Engineer: The target is an antibiotic biosynthesis monooxygenase family protein from Gammaproteobacteria.

Target sequence: MCILEMVTFTVKMGVTEEHLQALSQDFEKALKREVPGFIRRSLVKSIANNLWIELIWWDSMKSASLALEVVTKTREFDMYCSALLDGGGNDISYFQAISTV

Starting nanobody, numbered sequentially like the target: QVQLVESGGGVVQAGGSLRLSCAASGSTSNIFKMAWYRQAPGNVRRLVAAIFRSGSVTNYEDSVRGRFTISRDNAENTVSLQMNSLKPEDTAIYYCNVRFVDPEINGVVQSWGQGTQVTVSS

Predicted structure:
């Protein structure tokens, strides 16, 4: 059953949405390269404030756990985190997909 | 489960230099970011500089860019901050910080040092 990873963050002043999107796309390439259980990813922004969320679907919690260990060793992760306020990434939550609408 | 020991703070004249050092011990194999923060009286703690695992990806607060240099030694799990051309505005408590992956909770955790005072007199 699919697992949803949710990571919330804010972006450093001066980082454009275009630049962040490019960093996020490079990060997705690293996920695909390094972790076989990757399904898909969405980057979303709050309508009300400057909060951003990475939503990552995994085929299992085992894959999600492996991703955390492996992807943090990539340059793409380093570059992405360097654009986030305080280096981002502290608020990671995992959810089991029960149903989709 | 990561302990941090800071050193190198002190009192220095404006224009002088100091080198801060921080050694991490404990469960250090998954540290991916090491950083220095500072807190001046009446202000919030703010990032000064950060360095990521590769050693080539760094962040600097604008006010210190070109004057401060962050470096890390992954073999010794040590982060250093070389502070040159110090100004009275650099007076603060400097805190070492690390972020690491904790596989037991499937999460990112951080640890803080106790802080070291840097005082720059005019």
């Amino acid at each position: 059953m699919c697992i949803l990873e949710m990571v919330t963050f804010t972006v450093k002043m001066g980082v454009t949405e275009e630049h962040l999107q490019a960093l996020s796309q490079d990060f997705e390439k690293a996920l695909k390269r390094e972790v076989p259980g990757f399904i898909r990813r969405s980057l979303v922004k709050s309508i009300a404030n400057n909060l951003w969320i990475e939503l990552i679907w995994w085929d299992s919690m085992k894959s999600a756990s492996l991703a955390l260990e492996v992807v943090t060793k990539t340059r793409e992760f380093d570059m992405y985190c360097s654009a986030l306020l305080d280096g981002g990434g502290n608020d990671i939550s995992y959810f089991q997909a029960i149903s989709t609408v | 489960q990561v302990q941090l020991v800071e050193s190198g703070g002190g009192v220095v004249q404006a224009g002088g230099s100091l080198r801060l050092s921080c050694a991490a011990s404990g469960s250090t194999s998954n540290i991916f970011k090491m950083a220095w923060y500072r807190q001046a009286p009446g202000n919030v703690r703010r990032l000064v500089a950060a360095i990521f695992r590769s050693g080539s990806v760094t962040n600097y607060e604008d006010s210190v860019r070109g004057r401060f240099t962050i470096s890390r030694d992954n073999a010794e799990n040590t982060v250093s901050l070389q502070m040159n051309s110090l100004k009275p505005e650099d007076t603060a408590i400097y805190y070492c910080n690390v972020r690491f992956v904790d596989p037991e909770i499937n999460g990112v955790v951080q640890s803080w040092g106790q802080g070291t005072q840097v005082t720059v007199s005019s």

Analyst: All structures and outcomes here are computed predictions, with no binding measurements behind them.

Engineer: What happens with leucine in place of Phe32 in the binder's CDR1, plus tryptophan in place of Gly107 in CDR3?

Analyst: This mutant is predicted to be strongly deleterious. In the parent, Phe32 rests against the target's helical Thr72 and Phe77, while Gly107 grazes target Leu68. The mutant cannot be placed reliably, so its contacts are unknown. Lost aromatic packing or added bulk could be responsible, and the starting design remains the parent.

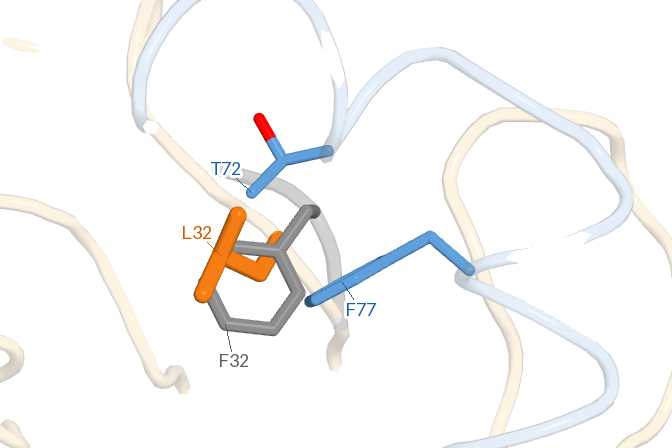
Leucine (orange) in place of Phe32 (gray), overlaid on the parent's pose, with target Thr72 and Phe77 (blue). These views use one predicted model apiece and draw its polar contacts as dashes; the description keeps to bonds found in a majority of the models.

Engineer: And asparagine in place of Arg53, in CDR2?

Analyst: The prediction is neutral, so the parent stays. Arginine lies against target Lys73, whereas the asparagine makes a backbone hydrogen bond to target Asp78. The exchange seems roughly even.

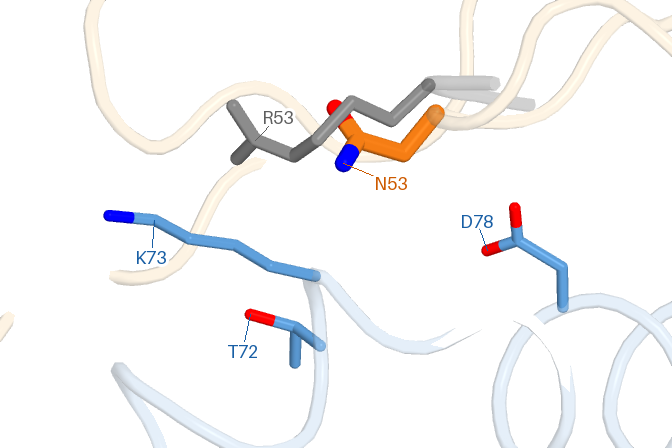
Asparagine in place of Arg53, with target Thr72, Lys73 and Asp78.

Engineer: What about tryptophan in place of Phe52 and aspartate in place of Ser56, both in CDR2?

Analyst: Together they are predicted to improve binding, and this mutant becomes the parent. The larger ring keeps phenylalanine's contacts with target Asp78, Cys81 and Ser82 and also reaches Gly87 in the following loop. Aspartate turns serine's hydrogen bond with target Arg75 into a salt bridge. Broader packing and charge pairing could both help, but their shares cannot be separated.

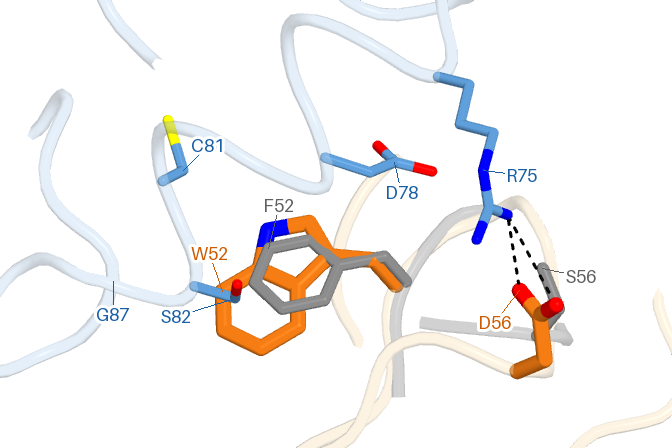
Tryptophan in place of Phe52 and aspartate in place of Ser56, with target Arg75, Asp78, Cys81, Ser82 and Gly87.

Engineer: How does valine in place of Asn106, in CDR3, fare?

Analyst: It is predicted to be neutral and is not kept. Asparagine touches target Met61 and hydrogen-bonds to Ser65. Valine gives up that bond but sits against both residues and target Tyr94, so nonpolar contact may compensate.

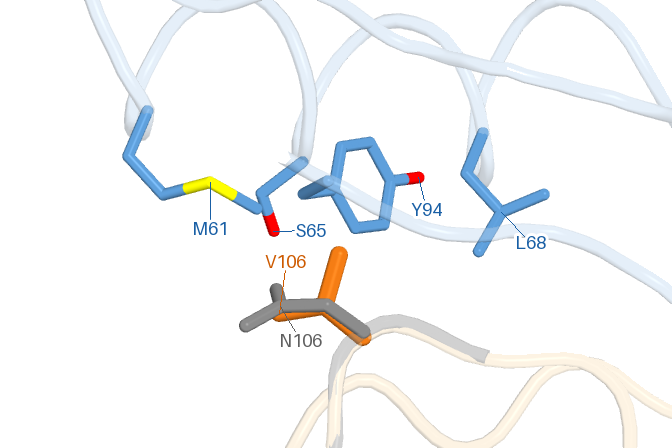
Valine in place of Asn106, with target Met61, Ser65, Leu68 and Tyr94.

Engineer: Back in CDR2, what does histidine in place of Arg53 do?

Analyst: Predicted binding is about the same, so arginine stays. Histidine preserves the contact with target Lys73 and adds a backbone hydrogen bond to target Asp78, with no evident benefit.

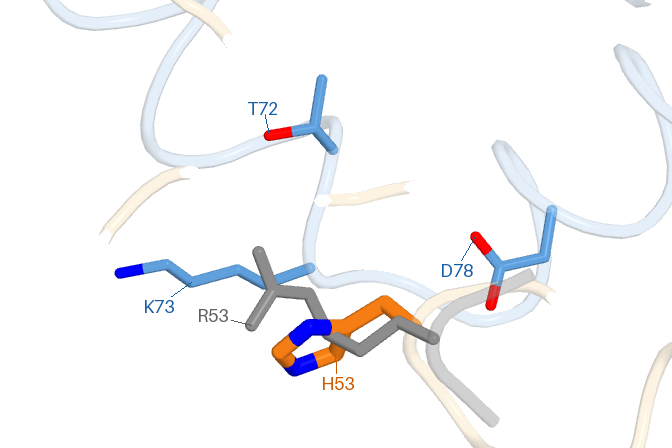
Histidine in place of Arg53, with target Thr72, Lys73 and Asp78.

Engineer: And tryptophan in place of Gly107 on its own?

Analyst: That change is predicted to impair binding and is dropped. Glycine grazes target Leu68, and even the large indole only brushes Leu68, Ile92 and Tyr94. Binder Asn106 trades packing against target Met61 for Ser65, while binder Arg53 gains a hydrogen bond to the backbone of target Thr72. The ring may disturb CDR3 without finding a snug site.

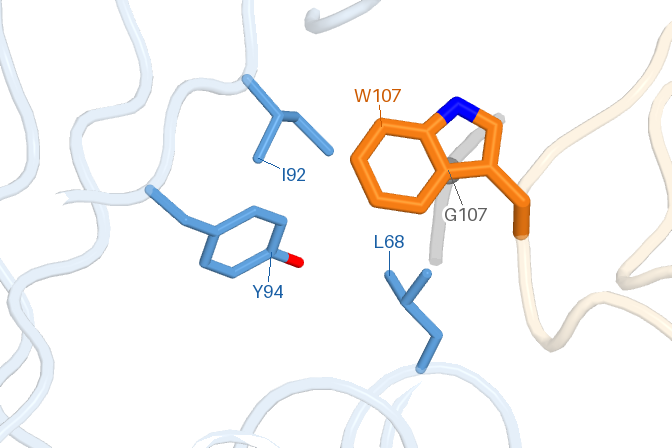
Tryptophan in place of Gly107, with target Leu68, Ile92 and Tyr94.

Engineer: What about threonine in place of Asn30, in CDR1?

Analyst: It is predicted to be neutral, leaving the parent unchanged. Asparagine only skims target Lys73 and threonine makes no lasting contact, which suggests a peripheral position.

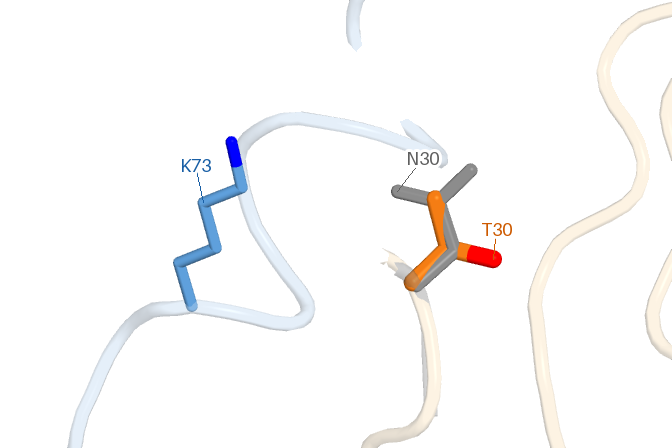
Threonine in place of Asn30, with target Lys73.

Engineer: Suppose the binder has serine in place of Asp56 and histidine in place of Gly107?

Analyst: The pair is predicted to impair binding severely and is not kept. The pose shifts: position 56 exchanges its salt bridge with target Arg75 for a hydrogen bond to the backbone of Thr72, and position 107 moves from near target Leu68 onto Ser93. Binder Phe32 leaves target Thr72 and Phe77, and binder Trp52 leaves Asp78. New contacts from binder Lys33 and Leu47 to the target loop around Gly88 apparently cannot compensate. Either change could drive the shift.

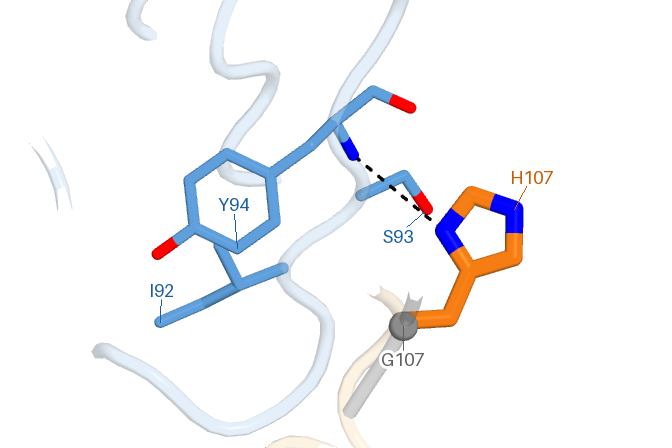
Histidine in place of Gly107, with the parent overlaid on the new pose and target Ile92, Ser93 and Tyr94.

Engineer: What follows from lysine in place of Phe32 with isoleucine in place of Pro103, in CDR3?

Analyst: A strongly deleterious effect is predicted, so the parent stands. Phe32 covers target Thr72 and Phe77, and Pro103 leans on target Glu69, but the mutant has no dependable pose. A charge may suit that largely nonpolar patch poorly, or losing proline may loosen CDR3.

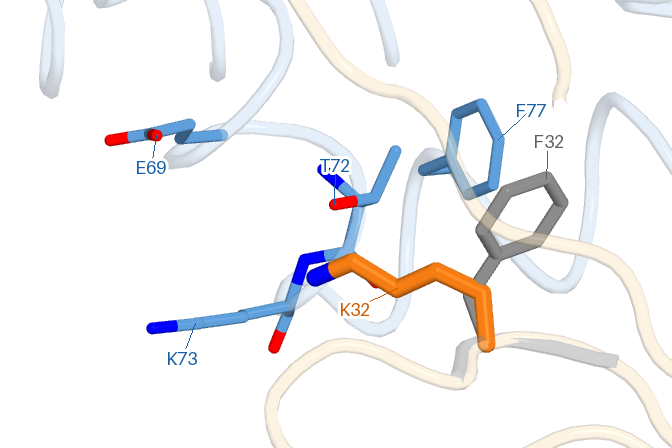
Lysine in place of Phe32, overlaid on the parent's pose, with target Glu69, Thr72, Lys73 and Phe77.

Engineer: And aspartate in place of Gly107?

Analyst: This one is predicted to be neutral, and glycine stays. Aspartate keeps the glancing contact with target Leu68 and brushes Ile92. Binder Trp52 picks up target Phe77, while binder Asn106 loses target Met61. Position 107 seems to accept a small side chain more readily than tryptophan.

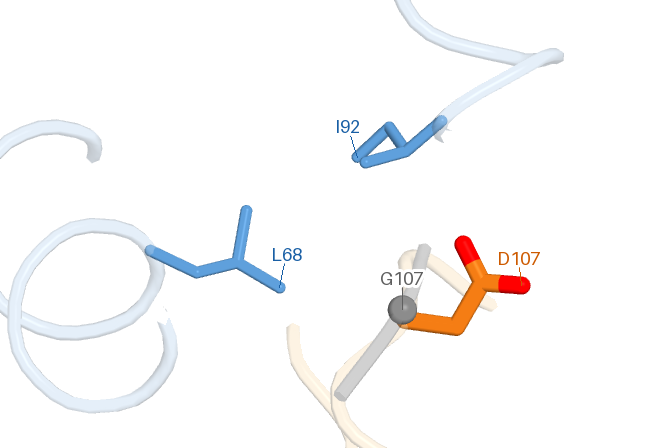
Aspartate in place of Gly107, with target Leu68 and Ile92.

Engineer: What about aspartate in place of Arg53, with tyrosine in place of Arg99 in CDR3?

Analyst: They are predicted to impair binding greatly, and both are dropped. In the parent, Arg53 touches target Lys73, while Arg99 donates hydrogen bonds to the target loop around Asp86 and Gly88. No reliable pose emerges for the mutant. Tyrosine probably cannot reproduce arginine's bonding, though the negative charge at 53 may also contribute.

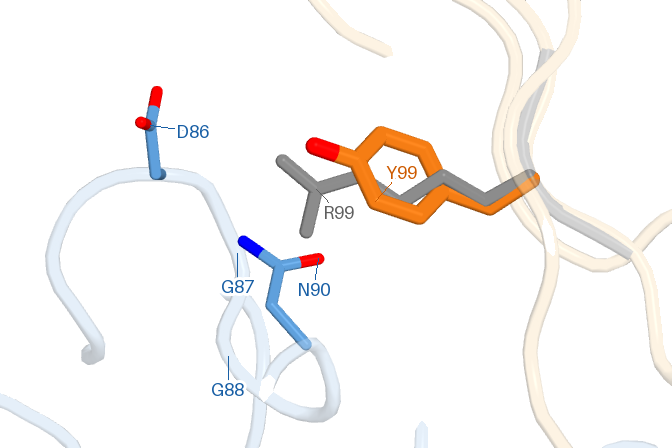
Tyrosine in place of Arg99, overlaid on the parent's pose, with target Asp86, Gly87, Gly88 and Asn90.

Engineer: How about tyrosine in place of Phe32 and glutamate in place of Arg53?

Analyst: This mutant is predicted to be deleterious and is set aside. Tyrosine retains the contacts with target Thr72 and Phe77. Where arginine lies against target Lys73, glutamate only skims Thr72, Lys73 and Asp78. The added hydroxyl or repulsion from target Asp78 might outweigh a new salt bridge between binder Arg99 and target Asp86, but the contacts do not settle it.

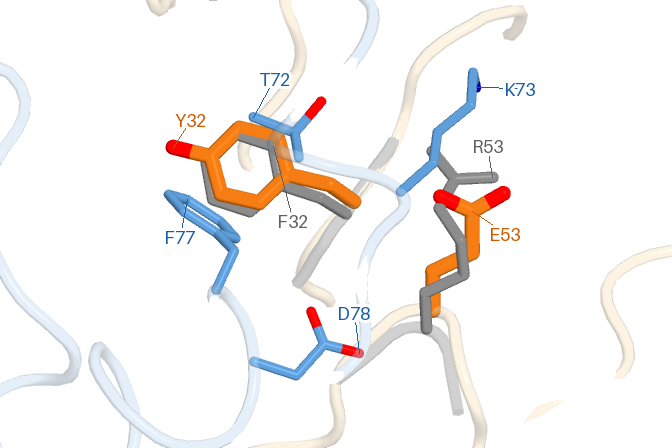
Tyrosine in place of Phe32 and glutamate in place of Arg53, with target Thr72, Lys73, Phe77 and Asp78.

Engineer: What does methionine in place of Val108, in CDR3, do?

Analyst: It is predicted to be beneficial and joins the parent. Valine scarcely reaches target Leu68, Gly89 and Ile92, whereas methionine settles against Leu68, Phe77 and Ile92. Its longer, flexible side chain probably fills this hydrophobic patch better. Binder Trp52 also gains contact with target Phe77.

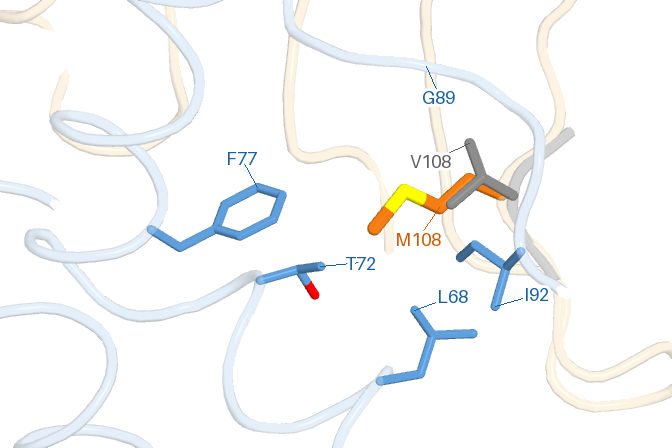
Methionine in place of Val108, with target Leu68, Thr72, Phe77, Gly89 and Ile92.

Engineer: And asparagine in place of Asp56?

Analyst: The change is predicted to be strongly deleterious, so aspartate stays. The salt bridge with target Arg75 gives way to a hydrogen bond with the backbone of Thr72, and the binder adopts a different pose. Asparagine is similar in shape but uncharged, which suggests that engaging Arg75 helps set the pose. The starting design's serine does engage it, through a hydrogen bond.

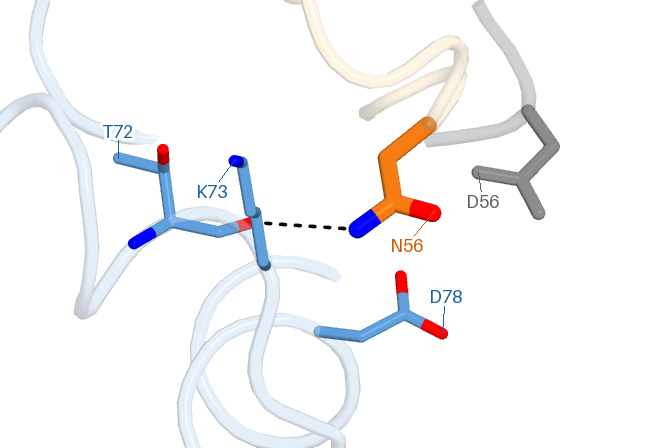
Asparagine in place of Asp56, with the parent overlaid on the new pose and target Thr72, Lys73 and Asp78.

Engineer: What about asparagine in place of Trp52 with tyrosine in place of Val57, both in CDR2?

Analyst: A large impairment of binding is predicted, and neither is kept. Trp52 spans target Phe77, Asp78, Cys81, Ser82 and Gly87, while Val57 meets target Asp78 and Met79. The mutant's placement is too uncertain to read. Asparagine may offer too little surface, or tyrosine may crowd the helix.

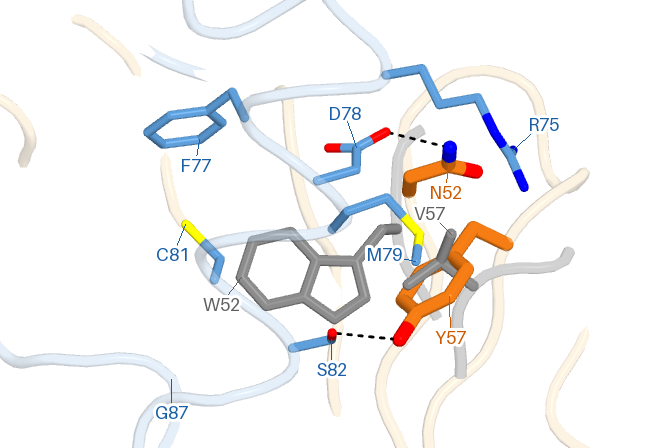
Asparagine in place of Trp52 and tyrosine in place of Val57, with target Phe77, Asp78, Met79, Cys81, Ser82 and Gly87.

Engineer: And arginine in place of Lys33, in CDR1?

Analyst: That is predicted to improve binding and is carried forward. Lysine hydrogen-bonds to the backbone of target Asp86, whereas arginine forms a salt bridge with its side chain, as binder Arg99 now does too. The binder's charge is unchanged, so the guanidinium group's reach and geometry probably make the difference.

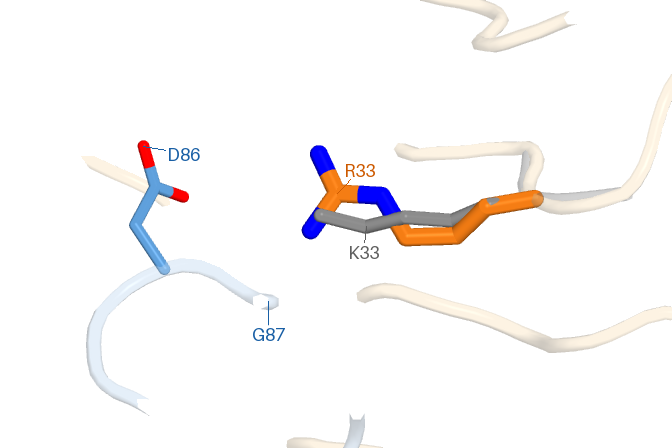
Arginine in place of Lys33, with target Asp86 and Gly87.

Engineer: Which design is best overall?

Analyst: The one combining Arg33, Trp52, Asp56 and Met108. It has a confidently modelled interface and is predicted to improve binding greatly over the start.

Final sequence: QVQLVESGGGVVQAGGSLRLSCAASGSTSNIFRMAWYRQAPGNVRRLVAAIWRSGDVTNYEDSVRGRFTISRDNAENTVSLQMNSLKPEDTAIYYCNVRFVDPEINGMVQSWGQGTQVTVSS

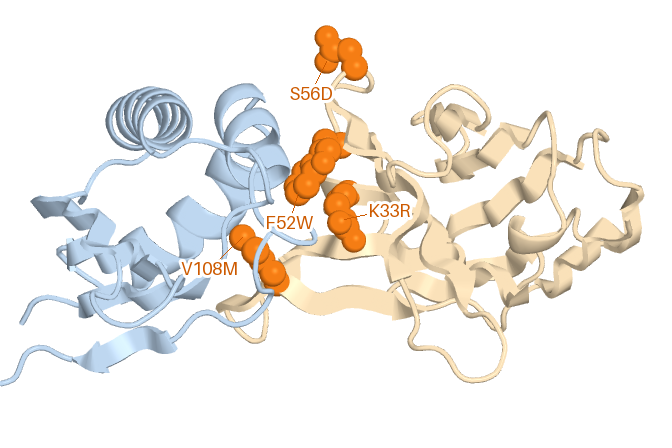
The final complex, with the target in pale blue, the binder in pale orange and side chains that differ from the start as orange spheres.

Engineer: What does this target want from a binder?

Analyst: The predictions favor hydrophobic packing around target Phe77: phenylalanine at binder position 32, a broad aromatic ring at 52 and a long nonpolar side chain at 108. They also favor matched charges, with aspartate at 56 facing target Arg75 and arginines at 33 and 99 facing target Asp86. Binder positions 30, 53 and 106 tolerate the single changes tried, without gain.

They disfavor removing the charge at 56 or putting a bulky ring at 107. Replacing binder Phe32, Val57, Arg99 or Pro103, shrinking Trp52 and making position 53 acidic also look risky, though that evidence comes only from paired changes.